User: The target is a Burkholderia fluoroacetyl-CoA-specific thioesterase-like domain-containing protein.

Target sequence: MPAKRTTVAKAMGIPKPGEYRRDAEACDPEMLSMSALMGLVEAACVDAMSGRIRGDECSIGRMTHVTHLAPTPSDVPVFVTATFRTFDGERYWFDVVAADAAGPVASVSHARSIVERAALEFQCASRRSCVGKIDSSC

Starting binder: QPPPPPNVPSVYVVAPPSGSGRSPKELRRLLIKAARWVLRYLRRQRRERGGDDEEDEDEEETEEAIEALIRELEQ

The two are predicted to dock like this:
């Protein structure tokens, strides 16, 4: 029997107090930074994939496209949701929406691949070796 | 024979730092308002695509997950 293509996971993360950060441009008052927002987008997509990842696998981010629609003040919650859109043969594509009580904060397209953990570790080791040798043989 | 894609909606909430001056009850109310906005947005997007596409199943599951979360928060 072919497996249904639907799975449902809810992840409600309540980040620690220090996860609100100033914008990289040092805006005041404090607001959710673009970098923190990208972390939330990635976390939501990772959680969405968690039932699909085997112990010898992990997911790796491949692309993120963000339209940042509004700043979010530091004293309100932000709701982030990720919906699977399509698998293109290599990457899983997600649509991600973030909002606060006043409305939209960001609209995001994010892509991830499932890779073998050992293969990723080997690639990292190879790059470290190339950097340490300062030659073109890598 | 491509591998089955993940079809998992995820909901993530960022709470403001403690000491923000808002009570837990007020924070829940604000979160519910944000979640309702996303629910309306997703429903509108699905209607604008015609609403009967097989790929709408993932969006319907996301909407159901948001509805369930709202019910949980209202309790």
């Amino acid at each position: 029997m072919p497996a249904k293509r639907t799975t449902v996971a809810k992840a409600m993360g309540i980040p620690k107090p220090g996860e609100y950060r100033r914008d990289a441009e040092a805006c005041d008052p404090e607001m959710l930074s673009m970098s923190a927002l990208m972390g939330l987008v990635e976390a939501a997509c990772v959680d969405a994939m968690s039932g699909r990842i085997r112990g010898d696998e992990c997911s790796i981010g491949r692309m993120t496209h963000v339209t940042h629609l509004a700043p979010t003040p530091s004293d309100v919650p932000v709701f982030v949701t990720a919906t699977f859109r399509t698998f293109d043969g290599e990457r899983y594509w997600f649509d991600v929406v973030a909002a606060d009580a006043a409305g939209p904060v960001a609209s995001v397209s994010h892509a991830r691949s499932i890779v073998e953990r050992a293969a990723l570790e080997f690639q990292c080791a190879s790059r470290r070796s190339c950097v340490g040798k300062i030659d073109s043989s890598c | 024979q491509p591998p089955p894609p993940p079809n998992v909606p995820s909901v993530y909430v960022v709470a403001p730092p403690s000491g923000s001056g808002r009570s837990p009850k007020e924070l829940r109310r604000l979160l519910i308002k944000a979640a309702r906005w996303v629910l309306r947005y997703l429903r509108r997007q699905r209607r604008e695509r015609g609403g009967d596409d097989e790929e709408d199943e993932d969006e319907e599951e996301t909407e159901e997950a948001i509805e369930a979360l709202i019910r949980e928060l209202e309790q």

Every structure and binding outcome here comes from computation, not experiment. What does the binder replacement P5V do?

Reply: Predicted binding is about the same, so the starting sequence remains the working design. The binder's loop residue Pro5 rests against target Phe84 and Tyr92, while valine finds no lasting partner, suggesting those contacts are dispensable.

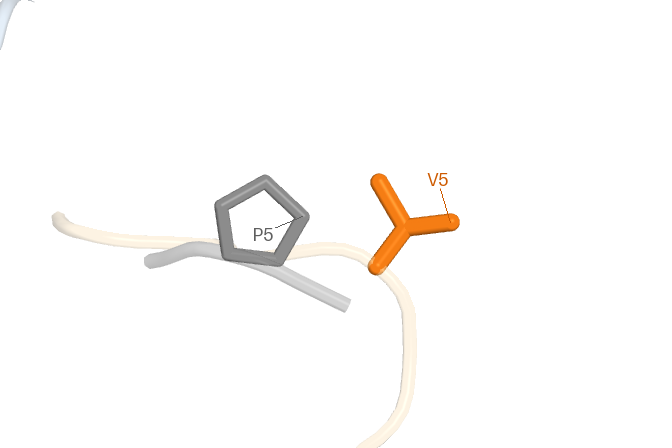
P5V, with the old binder overlaid on the new pose and no target residue near enough to draw; close-ups show old side chains gray, new ones orange and target residues blue. These views use one predicted model apiece and draw its polar contacts as dashes; some don't hold up in repeat predictions, and the text doesn't count them.

User: What about E61K?

Reply: It makes no appreciable difference in silico and is dropped. Glu61, in the binder's second helix, only grazes target Thr6 and Val8, and lysine makes no stable contact, so the charge here probably matters little.

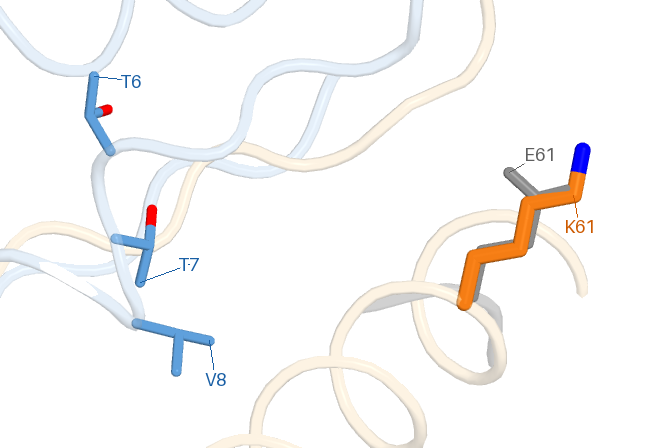
E61K beside target Thr6, Thr7 and Val8.

User: And Y12I+V38A?

Reply: The modelled interface improves, and this becomes the working design. On the binder's strand, Tyr12 lies against target Leu40 and Ala43, whereas Ile12 meets target Phe79. The strand seems to slide along: binder Ala15 now covers target Leu40, and binder Val11 reaches target Ala44 and Asp47. Position 38, in the first helix, still touches target Phe79. Neither replacement can be credited alone.

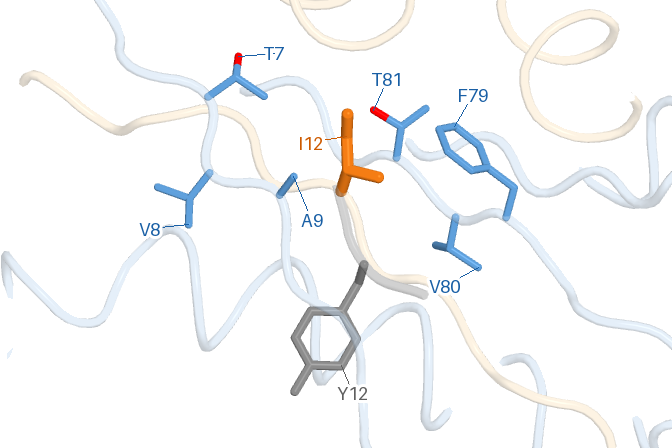
Y12I, old binder overlaid on the new pose, with target Thr7, Val8, Ala9, Phe79, Val80 and Thr81.

User: How does A35P fare?

Reply: It is a poorer predicted binder and is discarded. Like alanine, proline touches target Phe79, but the binder shifts and its Val8 leaves target Phe84. Proline lacks the backbone hydrogen-bond donor a helix needs, so it probably distorts the first helix.

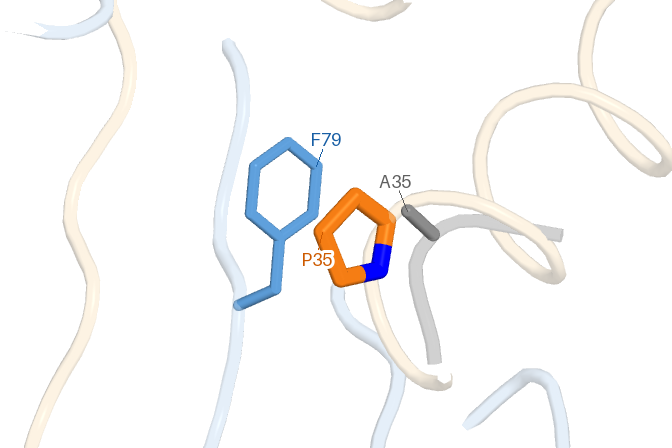
A35P beside target Phe79.

User: What happens with N7D+L30P?

Reply: The design is predicted to bind far worse and is dropped. Binder loop position 7 trades a backbone hydrogen bond to target Arg52 for a salt bridge. Proline, however, loses binder Leu30's packing against target Val76, Pro77 and Ala101. Lost packing and helix strain are plausible causes, though the replacements are not separated.

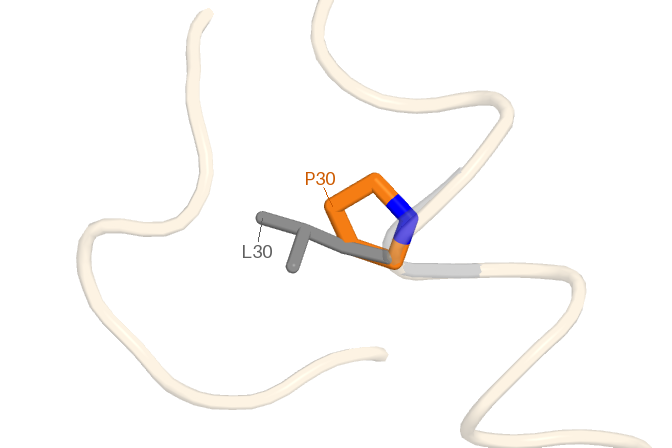
L30P, old binder overlaid on the new pose, with no target residue near enough to draw.

User: What does A35W do?

Reply: It underperforms heavily in silico and is rejected. Binder Ala35 sits against target Phe79, and with tryptophan the binder cannot be placed reliably. There is probably too little room for so large a ring.

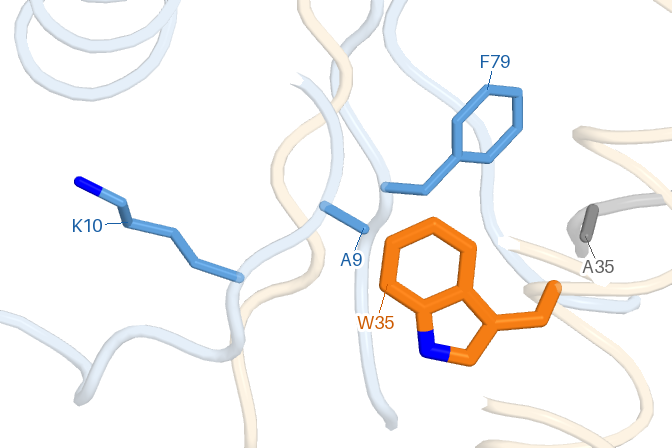
A35W with target Ala9, Lys10 and Phe79.

User: How about E55Q+T62S?

Reply: Predicted binding holds level, and the working design stands. In the binder's second helix, Gln55 gives up glutamate's salt bridge with target Arg85, while Ser62 keeps the hydroxyl and the hydrogen bond to target Thr83.

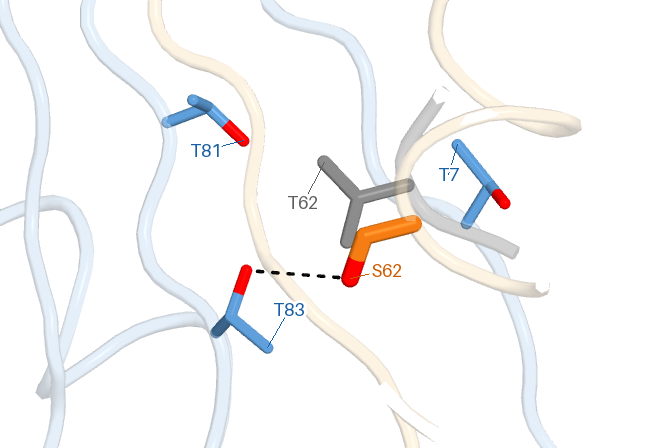
T62S with target Thr7, Thr81 and Thr83.

User: And V11G?

Reply: It is a comparable predicted binder and is not adopted. Glycine loses valine's packing against target Ala44, Asp47 and Ala48 but keeps the backbone hydrogen bond with target Ala82. The side chain appears optional at this strand position.

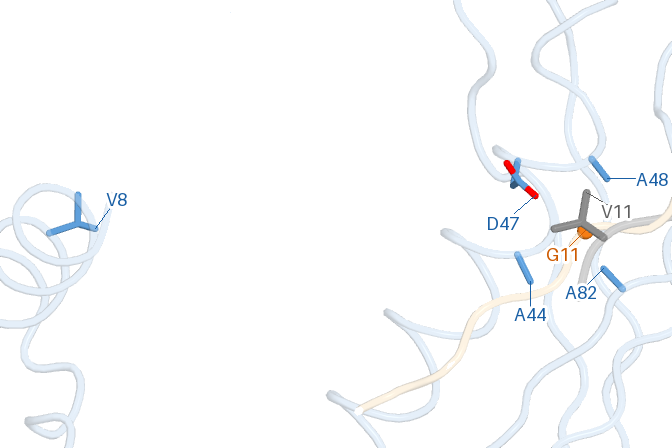
V11G with target Val8, Ala44, Asp47, Ala48 and Ala82.

User: What comes of L27H+L31N?

Reply: The modelled interface deteriorates sharply, so both are discarded. In the binder's first helix, Leu27 skims target Pro77 and Leu31 leans on target Phe79. With the replacements, no dependable binding arrangement emerges. Polar side chains probably suit this hydrophobic patch poorly.

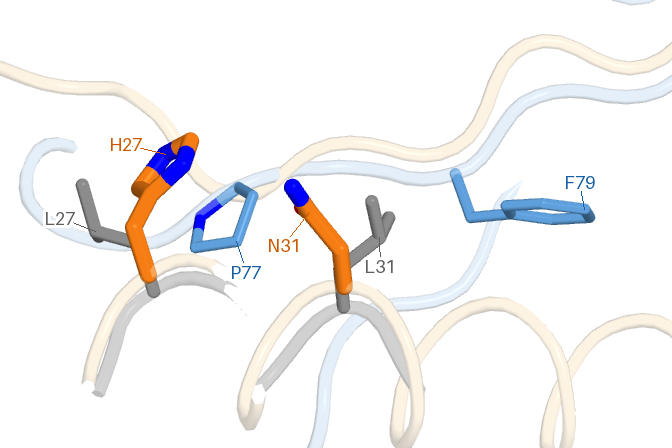
L27H+L31N laid onto the earlier design's pose, with target Pro77 and Phe79.

User: What about A34L+A35N?

Reply: This is a far poorer predicted binder and is dropped. Binder Leu34 keeps alanine's contact with target Asp100 and adds target Pro77, Val78, Phe79 and Ala101, but binder Asn35 loses target Phe79 and the pose moves. Leucine may crowd the helix, or asparagine may be too polar beside the ring.

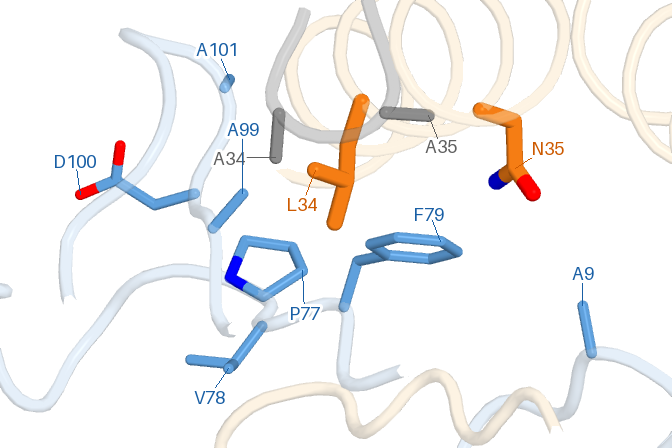
A34L+A35N with target Ala9, Pro77, Val78, Phe79, Ala99, Asp100 and Ala101.

User: How does E55Q+E57A compare?

Reply: It roughly ties in silico, leaving the working design unchanged. Binder Gln55 touches target Arg85 without the salt bridge, which again looks expendable. Position 57 has no lasting target contact either way.

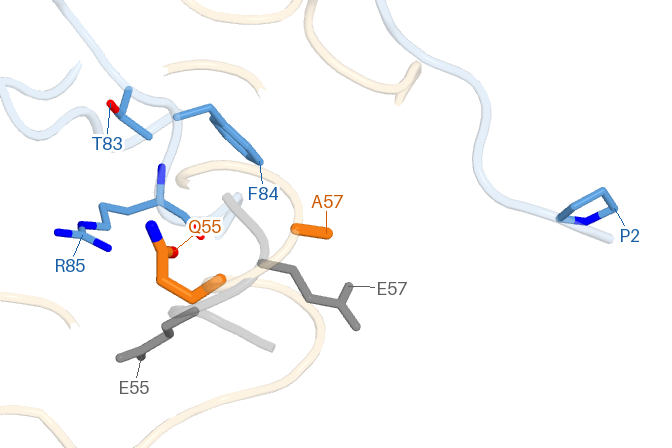
E55Q+E57A with target Pro2, Thr83, Phe84 and Arg85.

User: And V11E?

Reply: Predicted binding is essentially unchanged, and valine stays. Glutamate loses valine's packing and its backbone bond with target Ala82, only brushing target Thr7, Asp47, Val80 and Thr81. The binder shifts, and new contacts, such as its Leu42 against target Val97, may compensate.

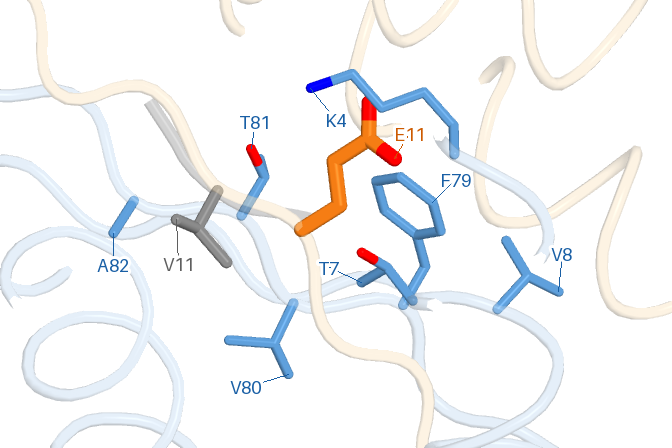
V11E with target Lys4, Thr7, Val8, Phe79, Val80, Thr81 and Ala82.

User: What does V8F+V11G do?

Reply: It outperforms the working design in silico and takes its place. In the binder's loop, Phe8 keeps valine's contacts with target Phe84, Tyr92 and Phe94 and extends to target Ala48, Met49 and Arg52. Binder Gly11 still pairs with target Ala82 and adds a backbone hydrogen bond to target Thr81. Since V11G alone is neutral, the gain probably comes from phenylalanine filling this aromatic pocket, perhaps helped by glycine.

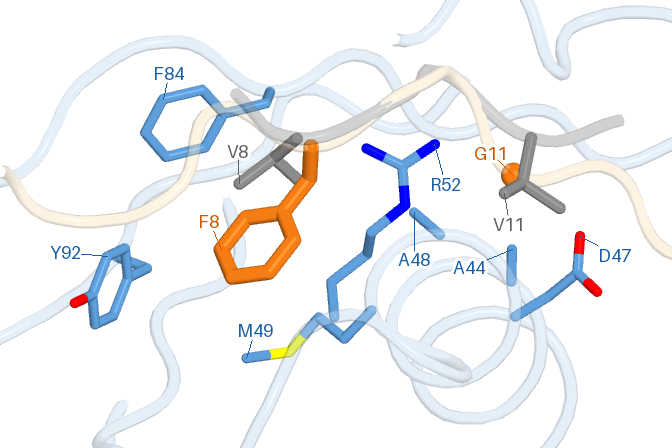
V8F+V11G with target Ala44, Asp47, Ala48, Met49, Arg52, Phe84 and Tyr92.

User: How about R22Q+L42F?

Reply: The design is predicted to bind much worse and is rejected. The binder's loop residue Arg22 forms a salt bridge with target Asp75 and hydrogen-bonds to its backbone, whereas glutamine hardly reaches it. In the first helix, binder Phe42 presses on target Val97, which leucine only grazes. Either the lost charge pair or the added bulk could be responsible.

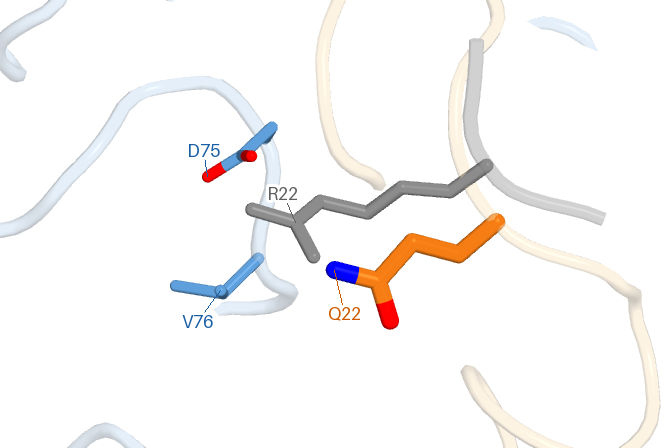
R22Q with target Asp75 and Val76.

User: What happens with P5I+A35V?

Reply: The modelled interface is about as good, and neither is kept. Binder position 5 trades target Phe87 and Tyr92 for Phe84. Binder Val35 preserves the contact with target Phe79, so a modestly larger nonpolar side chain seems to fit.

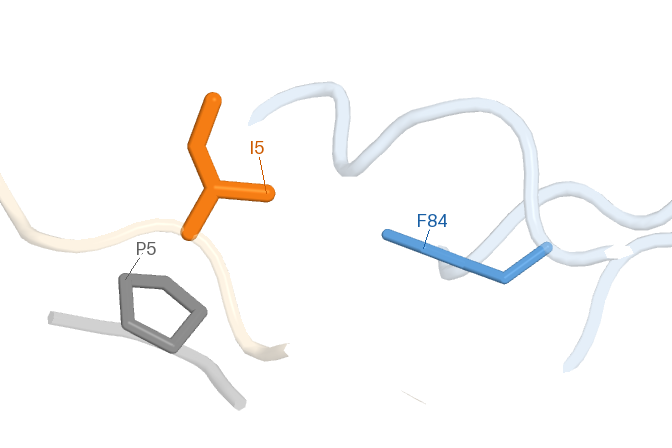
P5I, old binder overlaid on the new pose, with target Phe84.

User: And S18N+L31W?

Reply: It underperforms by a wide margin in silico and is dropped. In the binder's loop, Asn18 loses serine's hydrogen bonds to the backbone of target Ser74. Binder Trp31 meets target Met12 and Pro77 instead of Phe79. Hydrophobicity alone may not suffice at position 31, though the two effects cannot be separated.

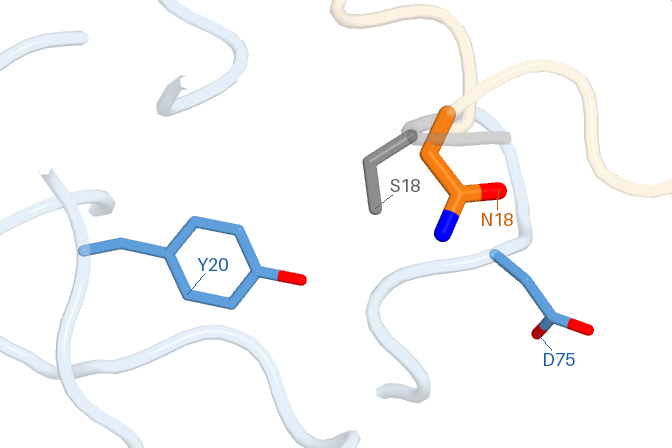
S18N, old binder overlaid on the new pose, with target Tyr20 and Asp75.

User: What about R22E+L31S?

Reply: It is a poorer predicted binder, so the working design stays. Binder Glu22 loses arginine's bonds to target Asp75, whose negative charge it now shares, and binder Ser31 only skims target Pro77 and Phe79. Both losses may contribute. The contacts do not explain why the setback is milder than in the other designs altering these positions.

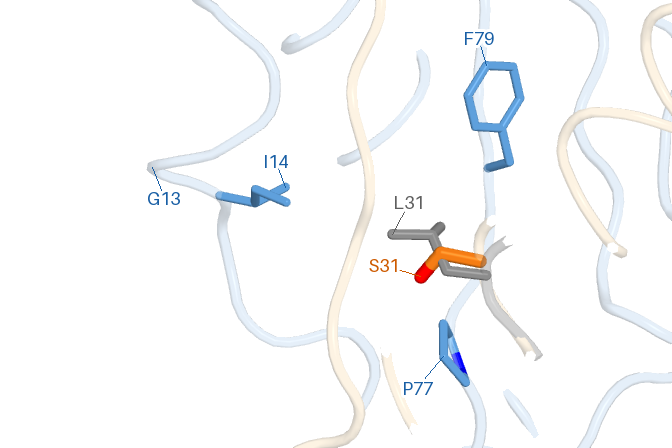
L31S with target Gly13, Ile14, Pro77 and Phe79.

User: How does P16L fare?

Reply: It is predicted to bind better and becomes the working design. Binder Pro16 rests against target Pro15 and Pro17, whereas leucine touches target Pro77 and forms backbone hydrogen bonds with target Met12 and Ile14. Further along the strand, binder Ile12 pairs with target Lys10, and binder Val14 with target Lys10 and Met12, although binder Ser18 releases target Ser74. Removing proline supplies a backbone NH, which probably enables this longer pairing.

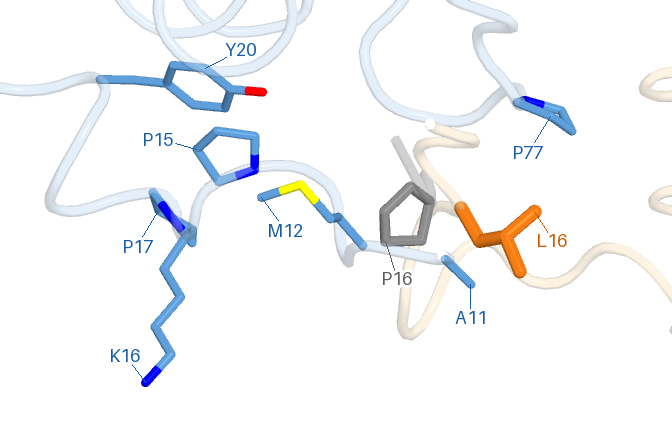
P16L with target Ala11, Met12, Pro15, Lys16, Pro17, Tyr20 and Pro77.

User: And P4S+K33R?

Reply: The design performs similarly in silico and is not adopted. Binder loop position 4 has no stable partner before or after. In the first helix, binder Arg33 touches target Ala101 as lysine does and adds a hydrogen bond to its backbone, without evident benefit.

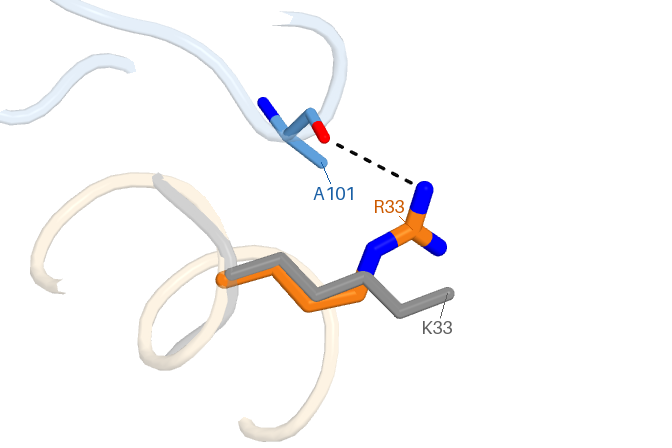
K33R beside target Ala101.

User: Which design is best overall?

Reply: The one carrying V8F+V11G+Y12I+P16L+V38A. It is a far better predicted binder than the start, and its interface is modelled with confidence.

Final sequence: QPPPPPNFPSGIVVALPSGSGRSPKELRRLLIKAARWALRYLRRQRRERGGDDEEDEDEEETEEAIEALIRELEQ

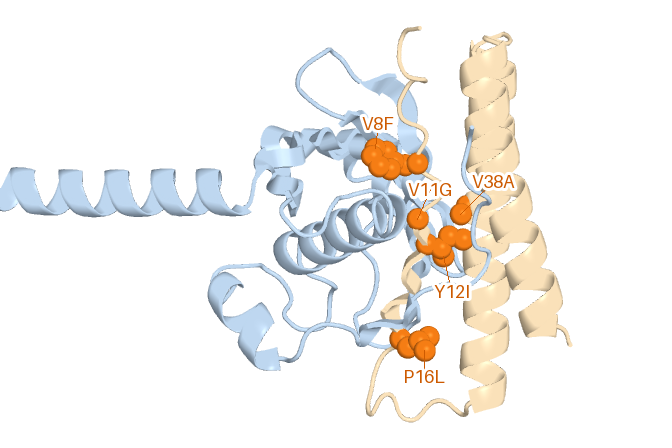
The whole final complex, target pale blue and binder pale orange, with side chains that differ from the start as orange spheres.

User: What does this target want from a binder?

Reply: The predictions favor a binder strand at positions 11 to 16 whose backbone pairs with target Val78, Val80 and Ala82 on one side and target Lys10, Met12 and Ile14 on the other. Leucine suits position 16 better than proline, while position 11 is tolerant. Just before the strand, they favor an aromatic side chain at position 8, in the pocket lined by target Phe84, Tyr92 and Phe94.

They also favor a snug nonpolar cluster around target Phe79, including binder Ile12, Leu31 and small residues at 35 and 38. Binder Leu30 against target Pro77 and binder Arg22 against target Asp75 look worth keeping, although the evidence for these, as for positions 12, 31 and 38, comes from paired replacements. Binder positions 4, 5, 55, 57 and 61 appear to matter little.

The models argue against proline in the first helix's contact face, tryptophan or polar side chains at 31 and 35, and giving up the positive charge at 22.